User: The target is an acyl carrier protein from Micromonosporaceae: MSGQADRRAGTDIMARIHAVFDQRRPVGLDTNFFEAGLSSATLAEILTDLGQLGLTCTLIDLYRYPTVRQLTAATRPDSTPATSSPLPWLASG
The starting antibody Fv is: VH: QVQLVQSGAEVKKPGSSVKVSCKASGYTFTDYYMNWVRQAPGQGLEWIGQIDPEDGETNYNAKFQGRVTITVDKSTTTAYMELSSLRSEDTAVYFCAGTLTNSVYYILRYWGQGTTVTVSS VL: DIQMTQSPSSLSASVGDRVTITCKASQDISIYLAWYQQKPGKAPKFLIYYADILKWGVPDRFSGSGSGTDFTLTISSLQPEDFATYFCQQGYDDPLTFGQGTKLEIK

A model of the two together, with the target as the first chain:
């Protein structure tokens, strides 16, 4: 049984982004933000904290990349978005 | 409110076994690995192992491999740790502790109250 | 196994003091370090993860720093409730390992 080592964050920036969400509600790297019970007020605070890490993202970006792993990949300098599908405004309150 | 409630104190003789229980409530049981950690008197903390309650997969500290068995009962949201061939150096407080599955960091987020196991002749 | 060595093993301090506790890892563990507080007869409470990220609700007089092998927990102005034992823990590799603890006592 050695699966714990494979669960590490892939990069330092991924760990920092993860902590921004996880401090408010425990989430994994592949947890959908809008299914985790984060309110819109909490998401606004999260966007501010992500800005302090140097991420210039909006609420729409969170809908488009709704997991830590997806959001991290999208913020890398050579990343391109994988989807443009619309998402609901609020998943939960 | 998340709670991990452990079974009561045990006094055991060398060579016997002990089985400690940890009843979880206030969260989705299968979202968290259940870990076991012990603390000998006047000493630090020692990780024993963990179980994924979804499929029952275990990961043990090599120090305890062969003497420890960690199990879960999903219907009662209860985890168990059994330690066999007890010796006096196994005297410790035994804690259960939860770590979020699908996470890459090893934080012991929720802790049980501890179960004192005393091994003496 | 990754060994975690804390110093000091104990210290005495007064309310209002600034204290610093260090933790050394026997190998590079990047930022995968957590800090816990434990009061007598109680389970540990986690305080800090990723070396410097406070758990929600932890007072900001607590801070963490470091990466690689050298880590520090600082309490900027001790309060009566801060007298406890503090443990670091690496989450980099199996088995999870802890420092031996630092007991912080009232002078």
């Amino acid at each position: 049984m050695s699966g714990q080592a494979d669960r590490r964050a892939g990069t330092d920036i991924m760990a920092r982004i993860h902590a921004v969400f996880d401090q408010r509600r425990p989430v994994g790297l592949d947890t959908n933000f809008f299914e985790a019970g984060l309110s819109s007020a909490t998401l606004a605070e999260i966007l501010t904290d992500l800005g302090q890490l140097g991420l210039t993202c909006t609420l729409i970006d969170l809908y488009r990349y709704p997991t830590v792993r997806q959001l991290t990949a999208a913020t890398r300098p050579d990343s391109t978005p994988a989807t443009s599908s619309p998402l609901p405004w609020l998943a939960s309150g | 409110q998340v709670q991990l409630v452990q079974s009561g104190a045990e006094v055991k003789k060398p060579g016997s076994s002990v089985k400690v229980s940890c009843k979880a409530s206030g969260y989705t049981f299968t979202d968290y690995y259940m870990n076991w950690v012990r603390q000998a008197p006047g000493q630090g903390l020692e990780w024993i192992g963990q179980i994924d309650p979804e499929d029952g997969e275990t990961n043990y500290n090599a120090k305890f491999q062969g003497r420890v068995t960690i199990t879960v009962d999903k219907s009662t949201t209860t985890a168990y740790m059994e330690l066999s061939s007890l010796r006096s150096e196994d005297t410790a407080v035994y804690f259960c502790a939860g770590t979020l599955t699908n996470s890459v960091y090893y934080i012991l987020r929720y802790w049980g109250q501890g179960t004192t196991v005393t091994v003496s002749s | 196994d990754i060994q975690m060595t804390q110093s000091p093993s104990s210290l005495s301090a007064s309310v209002g003091d600034r204290v610093t506790i260090t933790c050394k890892a026997s190998q590079d563990i990047s930022i995968y370090l957590a800090w816990y507080q434990q009061k007598p007869g109680k389970a540990p409470k986690f305080l800090i993860y990723y070396a410097d990220i406070l758990k929600w609700g932890v007072p900001d007089r607590f801070s963490g720093s470091g990466s690689g092998t050298d880590f520090t927990l600082t309490i900027s102005s001790l309060q009566p409730e801060d007298f406890a034992t503090y443990f670091c823990q690496q989450g980099y590799d199996d088995p999870l390992t802890f420092g031996q603890g630092t007991k912080l006592e009232i002078k």
How does it sit?

Model: All structures and outcomes here are computed, with binding judged from predicted interfaces rather than measured. H: and L: mark the antibody's heavy and light chains, each numbered sequentially; unprefixed residues belong to the target.

Light-chain CDR2 and the adjacent framework lie along the helix spanning Ala15 to Gln23. Heavy-chain CDR3 reaches Arg7 to Ala9 and the loop from Pro26 to Leu29, while light-chain CDR1 and CDR3 meet Arg8.

User: What happens with H:arginine 109 to tyrosine and L:leucine 54 to valine?

Model: H:Arg109, in CDR3, forms a salt bridge with Asp22 and rests against Pro26; the backbone of L:Leu54, in CDR2, hydrogen-bonds to Gln23. The design is level with the start in the prediction, so neither substitution stays. The pose shifts, tyrosine keeps only Pro26, and valine retains the backbone bond. The salt bridge seems dispensable here.

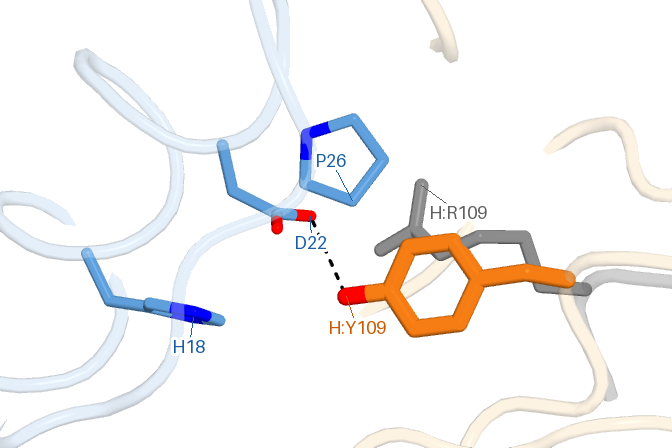
H:arginine 109 to tyrosine near Asp22 and Pro26, with the old side chain gray, the new orange and target residues blue. Only one of the repeated predictions is pictured each time, with dashes for its possible hydrogen bonds; the text goes by what most predictions agree on, which may be fewer bonds.

User: And L:aspartate 93 to methionine?

Model: This CDR3 residue has no consistent target contact. Predicted affinity is about unchanged, and the start stands. Methionine finds no partner either, which probably explains the indifference.

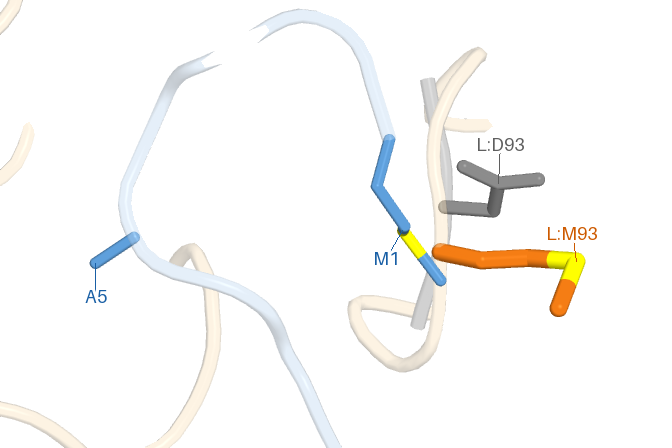
L:aspartate 93 to methionine, with Met1 and Ala5.

User: What about L:tyrosine 49 to serine with L:tyrosine 50 to arginine?

Model: Framework L:Tyr49 lies against Asp22, hydrogen-bonding to it and to the Gln23 backbone. L:Tyr50, in CDR2, covers Ala15 and Ala19 and hydrogen-bonds to His18. The design comes out behind in the prediction and is dropped. No reliable pose emerges; removing both rings may leave the helix poorly covered.

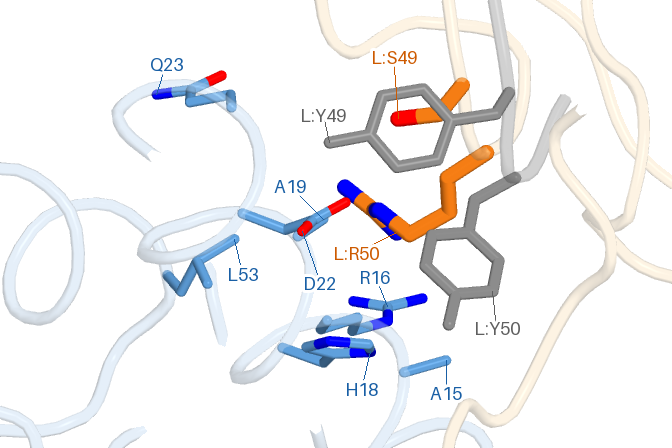
L:tyrosine 49 to serine and L:tyrosine 50 to arginine, along Ala15, His18, Ala19 and Asp22.

User: How does L:isoleucine 53 to threonine fare?

Model: This CDR2 isoleucine sits against Ala19 and Gln23. The substitution is expected to enhance affinity, giving a new best design so far. Threonine keeps those partners as the pose shifts; L:Tyr32 gains a hydrogen bond to the Thr11 backbone, while some heavy-chain contacts go. A smaller, more polar side chain may suit the spot beside Gln23.

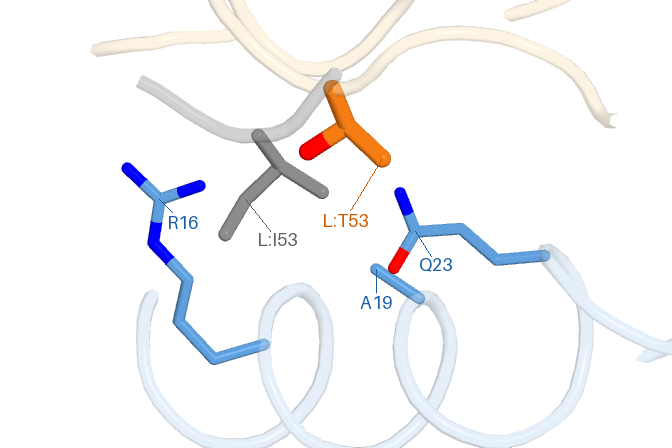
L:isoleucine 53 to threonine, beside Ala19 and Gln23.

User: On that background, what of L:tyrosine 32 to tryptophan and L:tyrosine 49 to leucine?

Model: L:Tyr32, in CDR1, touches Thr11 and bonds to its backbone, while L:Tyr49 bonds to Asp22. The variant is less likely to bind, by the model, and is set aside. Its placement is uncertain. Both hydroxyls disappear, so either lost bond could be responsible.

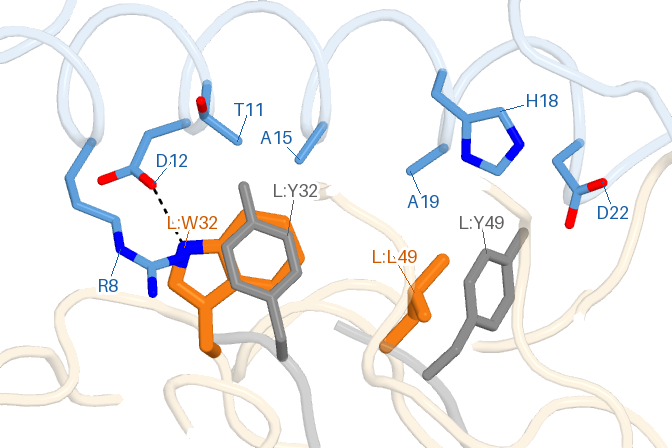
L:tyrosine 32 to tryptophan and L:tyrosine 49 to leucine, with Thr11 and Asp22.

User: And L:tyrosine 50 to arginine alone?

Model: The ring lies over Ala15, His18 and Ala19, hydrogen-bonding to His18. Replacing it is predicted to destabilize the complex greatly, so tyrosine stays. The model finds no convincing pose. A flexible cation probably covers the alanines poorly, and nearby Arg16 may repel it.

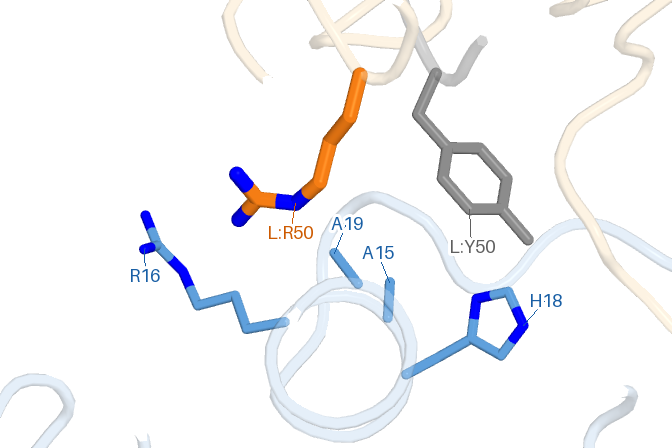
L:tyrosine 50 to arginine, facing Ala15, Arg16, His18 and Ala19.

User: What about H:asparagine 102 to histidine with L:tyrosine 49 to lysine?

Model: H:Asn102, in CDR3, only grazes Leu29, Asp30 and Arg69; L:Tyr49 bonds to Asp22. This design is far inferior by the score and is discarded. It has no dependable pose. Lysine could in principle pair with Asp22 but may not replace the ring's fit, and histidine could share the blame.

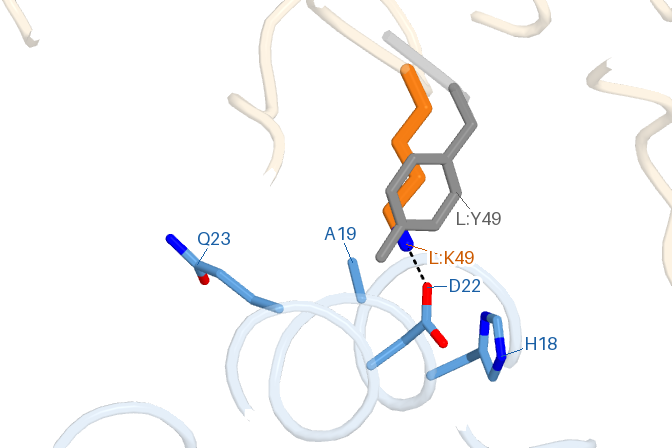
L:tyrosine 49 to lysine, near Asp22 and Gln23.

User: How about L:tyrosine 50 to glutamine?

Model: The tyrosine still covers Ala15, His18 and Ala19. The design falls far behind in the prediction and is dropped. Again the pose is unresolved. Since neutral glutamine also fares badly, losing the ring probably matters more than arginine's charge.

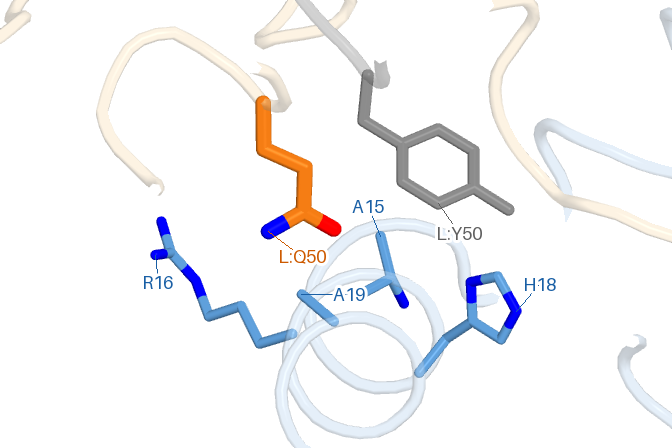
L:tyrosine 50 to glutamine, by Ala15, His18 and Ala19.

User: What do H:tyrosine 106 to tryptophan and H:isoleucine 107 to phenylalanine do?

Model: Neither CDR3 residue holds a steady contact in the best design so far. Together the substitutions are predicted to stabilize the complex, and both carry forward. The new rings also lack steady contacts, but the pose moves: H:Leu100 meets His18, L:Tyr32 meets Asp12, and L:Leu54 loses its Gln23 bond. Loop reshaping is plausible, though neither substitution can be credited alone.

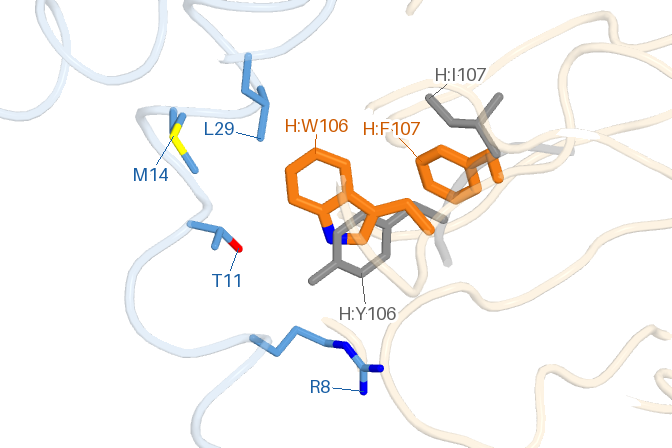
H:tyrosine 106 to tryptophan and H:isoleucine 107 to phenylalanine, superimposed, with Arg8, Thr11, Met14 and Leu29.

User: And L:isoleucine 31 to glutamate?

Model: This CDR1 residue brushes Asp12, Ala15 and Arg16. The substitution is expected to reduce affinity sharply and is not kept. No clear pose results. A carboxylate may sit badly near Asp12, despite Arg16.

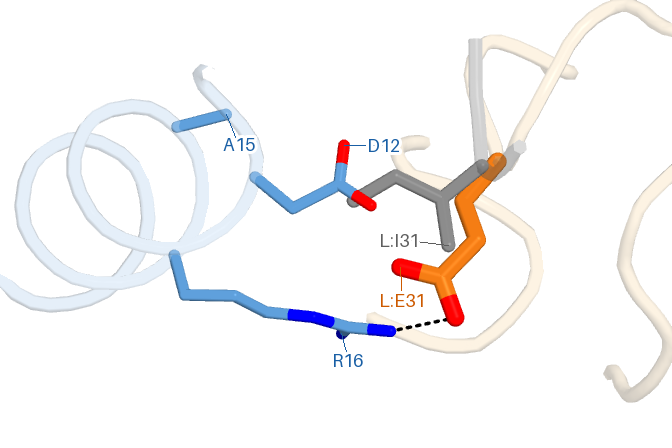
L:isoleucine 31 to glutamate, near Asp12, Ala15 and Arg16.

User: What about H:tyrosine 105 to histidine?

Model: This CDR3 tyrosine has no lasting target contact. The design ties by the score, leaving the best design so far in place. Histidine skims Arg7, and L:Leu54 regains Gln23 while L:Tyr32 loses Asp12, changes that may cancel.

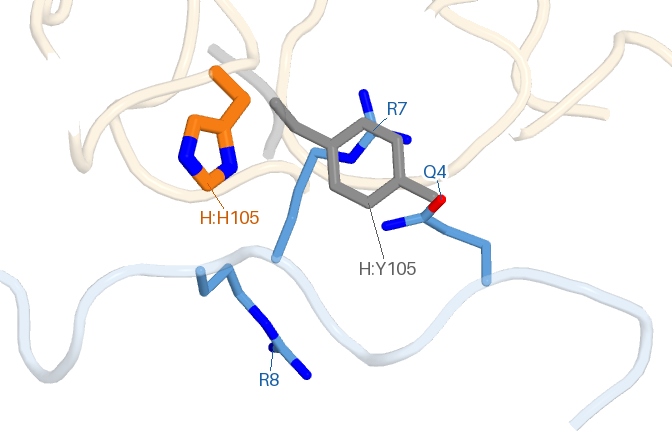
H:tyrosine 105 to histidine, with Gln4, Arg7 and Arg8.

User: And L:tyrosine 49 to arginine with L:tryptophan 56 to glutamine?

Model: L:Tyr49 bonds to Asp22, and L:Trp56, in CDR2, lightly touches Asp22 and Gln23. By the model, the variant is much less likely to bind, so both originals remain. It cannot be placed reliably. As with lysine, positive charge seems no substitute for tyrosine, though losing tryptophan may contribute.

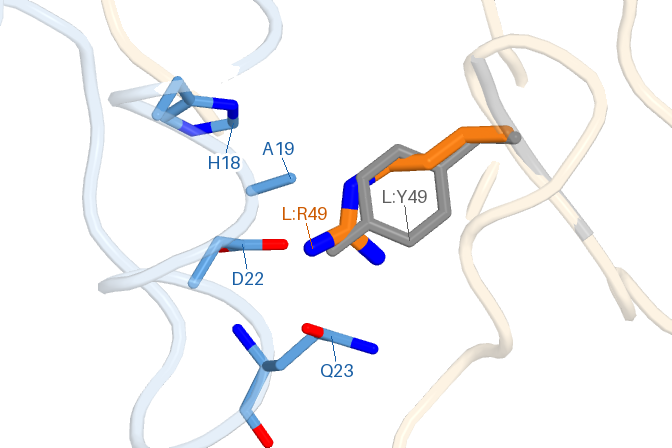
L:tyrosine 49 to arginine, overlaid on the earlier pose near Asp22 and Gln23.

User: How do L:isoleucine 31 to tryptophan and L:tyrosine 92 to serine fare?

Model: L:Ile31 grazes Asp12, Ala15 and Arg16; L:Tyr92, in CDR3, leans on Arg8 and bonds to it through its own backbone. The pair is predicted to destabilize the complex severely and is dropped. With no trustworthy pose, the cause is unclear: tryptophan may crowd the helix, or serine may offer Arg8 too little surface.

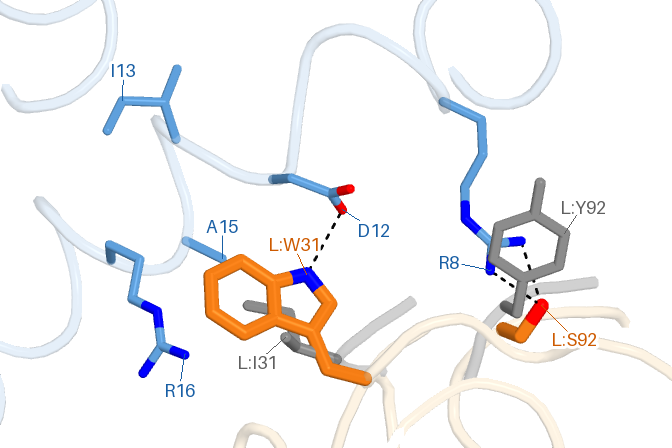
L:isoleucine 31 to tryptophan and L:tyrosine 92 to serine, with Arg8, Asp12, Ala15 and Arg16.

User: What of H:leucine 108 to glycine and L:leucine 54 to arginine?

Model: H:Leu108, in CDR3, has no regular partner, and L:Leu54 now only brushes Gln23. Expected affinity hardly moves, and neither is adopted. Glycine stays out of contact, while arginine bonds to Gln23 through its backbone, as valine does, suggesting that side chain matters little. The shifted pose trades contacts at His18 and Asp12 for Gly28 and Leu29.

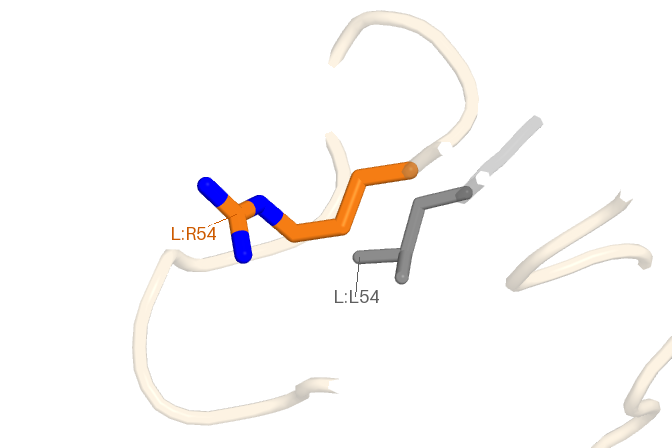
L:leucine 54 to arginine, with no target residue close enough to draw.

User: And H:leucine 100 to glutamate with L:tyrosine 49 to phenylalanine?

Model: H:Leu100, in CDR3, rests on His18, and L:Tyr49 bonds to Asp22. The design comes out far behind in the prediction and is set aside. Glutamate merely grazes Gly28; phenylalanine lies against Ala19 and Asp22 but cannot hydrogen-bond. The missing hydroxyl, the new charge or both may be responsible.

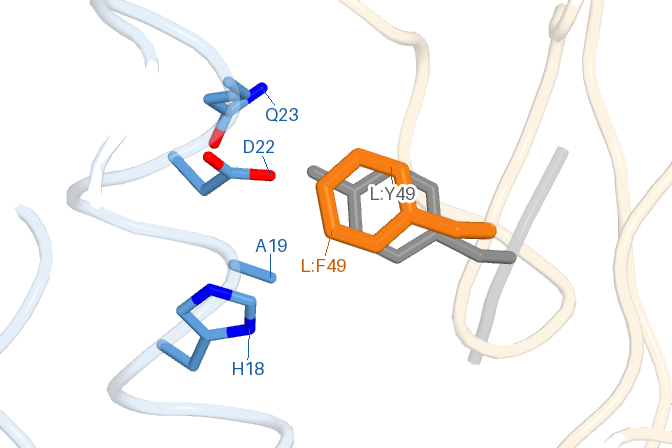
L:tyrosine 49 to phenylalanine, beside Ala19 and Asp22.

User: What about H:tyrosine 105 to glycine with L:tyrosine 92 to leucine?

Model: H:Tyr105 lacks a steady partner, while L:Tyr92 has its packing and backbone bond with Arg8. This design is superior by the score, and both substitutions stay. Leucine preserves the Arg8 interactions, and glycine makes no steady contact. In the shifted pose, H:Asn102 gains hydrogen bonds to the Leu29 backbone and Arg69, while H:Leu100 leaves His18. Glycine may let the loop settle differently, but the two effects cannot be separated.

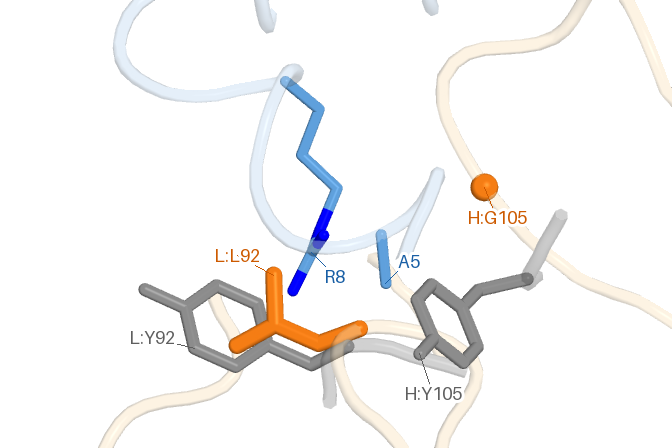
H:tyrosine 105 to glycine and L:tyrosine 92 to leucine, superimposed, with Ala5 and Arg8.

User: Which design is best overall, and what does this target want?

Model: That design, carrying L:Thr53, L:Leu92, H:Gly105, H:Trp106 and H:Phe107: VH: QVQLVQSGAEVKKPGSSVKVSCKASGYTFTDYYMNWVRQAPGQGLEWIGQIDPEDGETNYNAKFQGRVTITVDKSTTTAYMELSSLRSEDTAVYFCAGTLTNSVGWFLRYWGQGTTVTVSS VL: DIQMTQSPSSLSASVGDRVTITCKASQDISIYLAWYQQKPGKAPKFLIYYADTLKWGVPDRFSGSGSGTDFTLTISSLQPEDFATYFCQQGLDDPLTFGQGTKLEIK

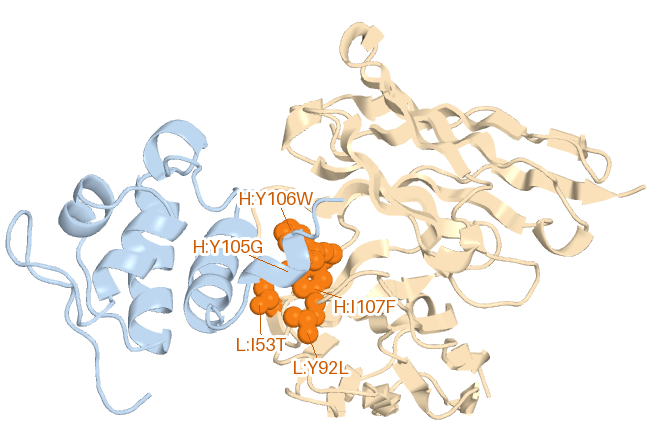
The final complex, with the target pale blue, the binder pale orange and side chains differing from the start as orange spheres.

It is far ahead of the start in the prediction, with a moderately confident interface.

The predictions favor tyrosines against the helix. L:Tyr50 covers Ala15, His18 and Ala19, and the case for it is clearest. L:Tyr49 bonds to Asp22 and L:Tyr32 to Asp12, though their replacements all come paired with other substitutions. Alongside them, the model prefers small, polar L:Thr53 at Ala19 and Gln23, and compact, uncharged L:Ile31 at Arg16.

At the edges, L:Leu92 suffices against Arg8, H:Asn102 hydrogen-bonds to Leu29, Asp30 and Arg69, and H:Arg109 pairs with Asp22, perhaps dispensably. Heavy-chain positions 105 to 107 may act mainly through loop shape.

The predictions argue against removing those tyrosines, even for charges that look complementary, and against glutamate at L:Ile31. Less certainly, they also disfavor great bulk at L:Ile31 and an acid at H:Leu100.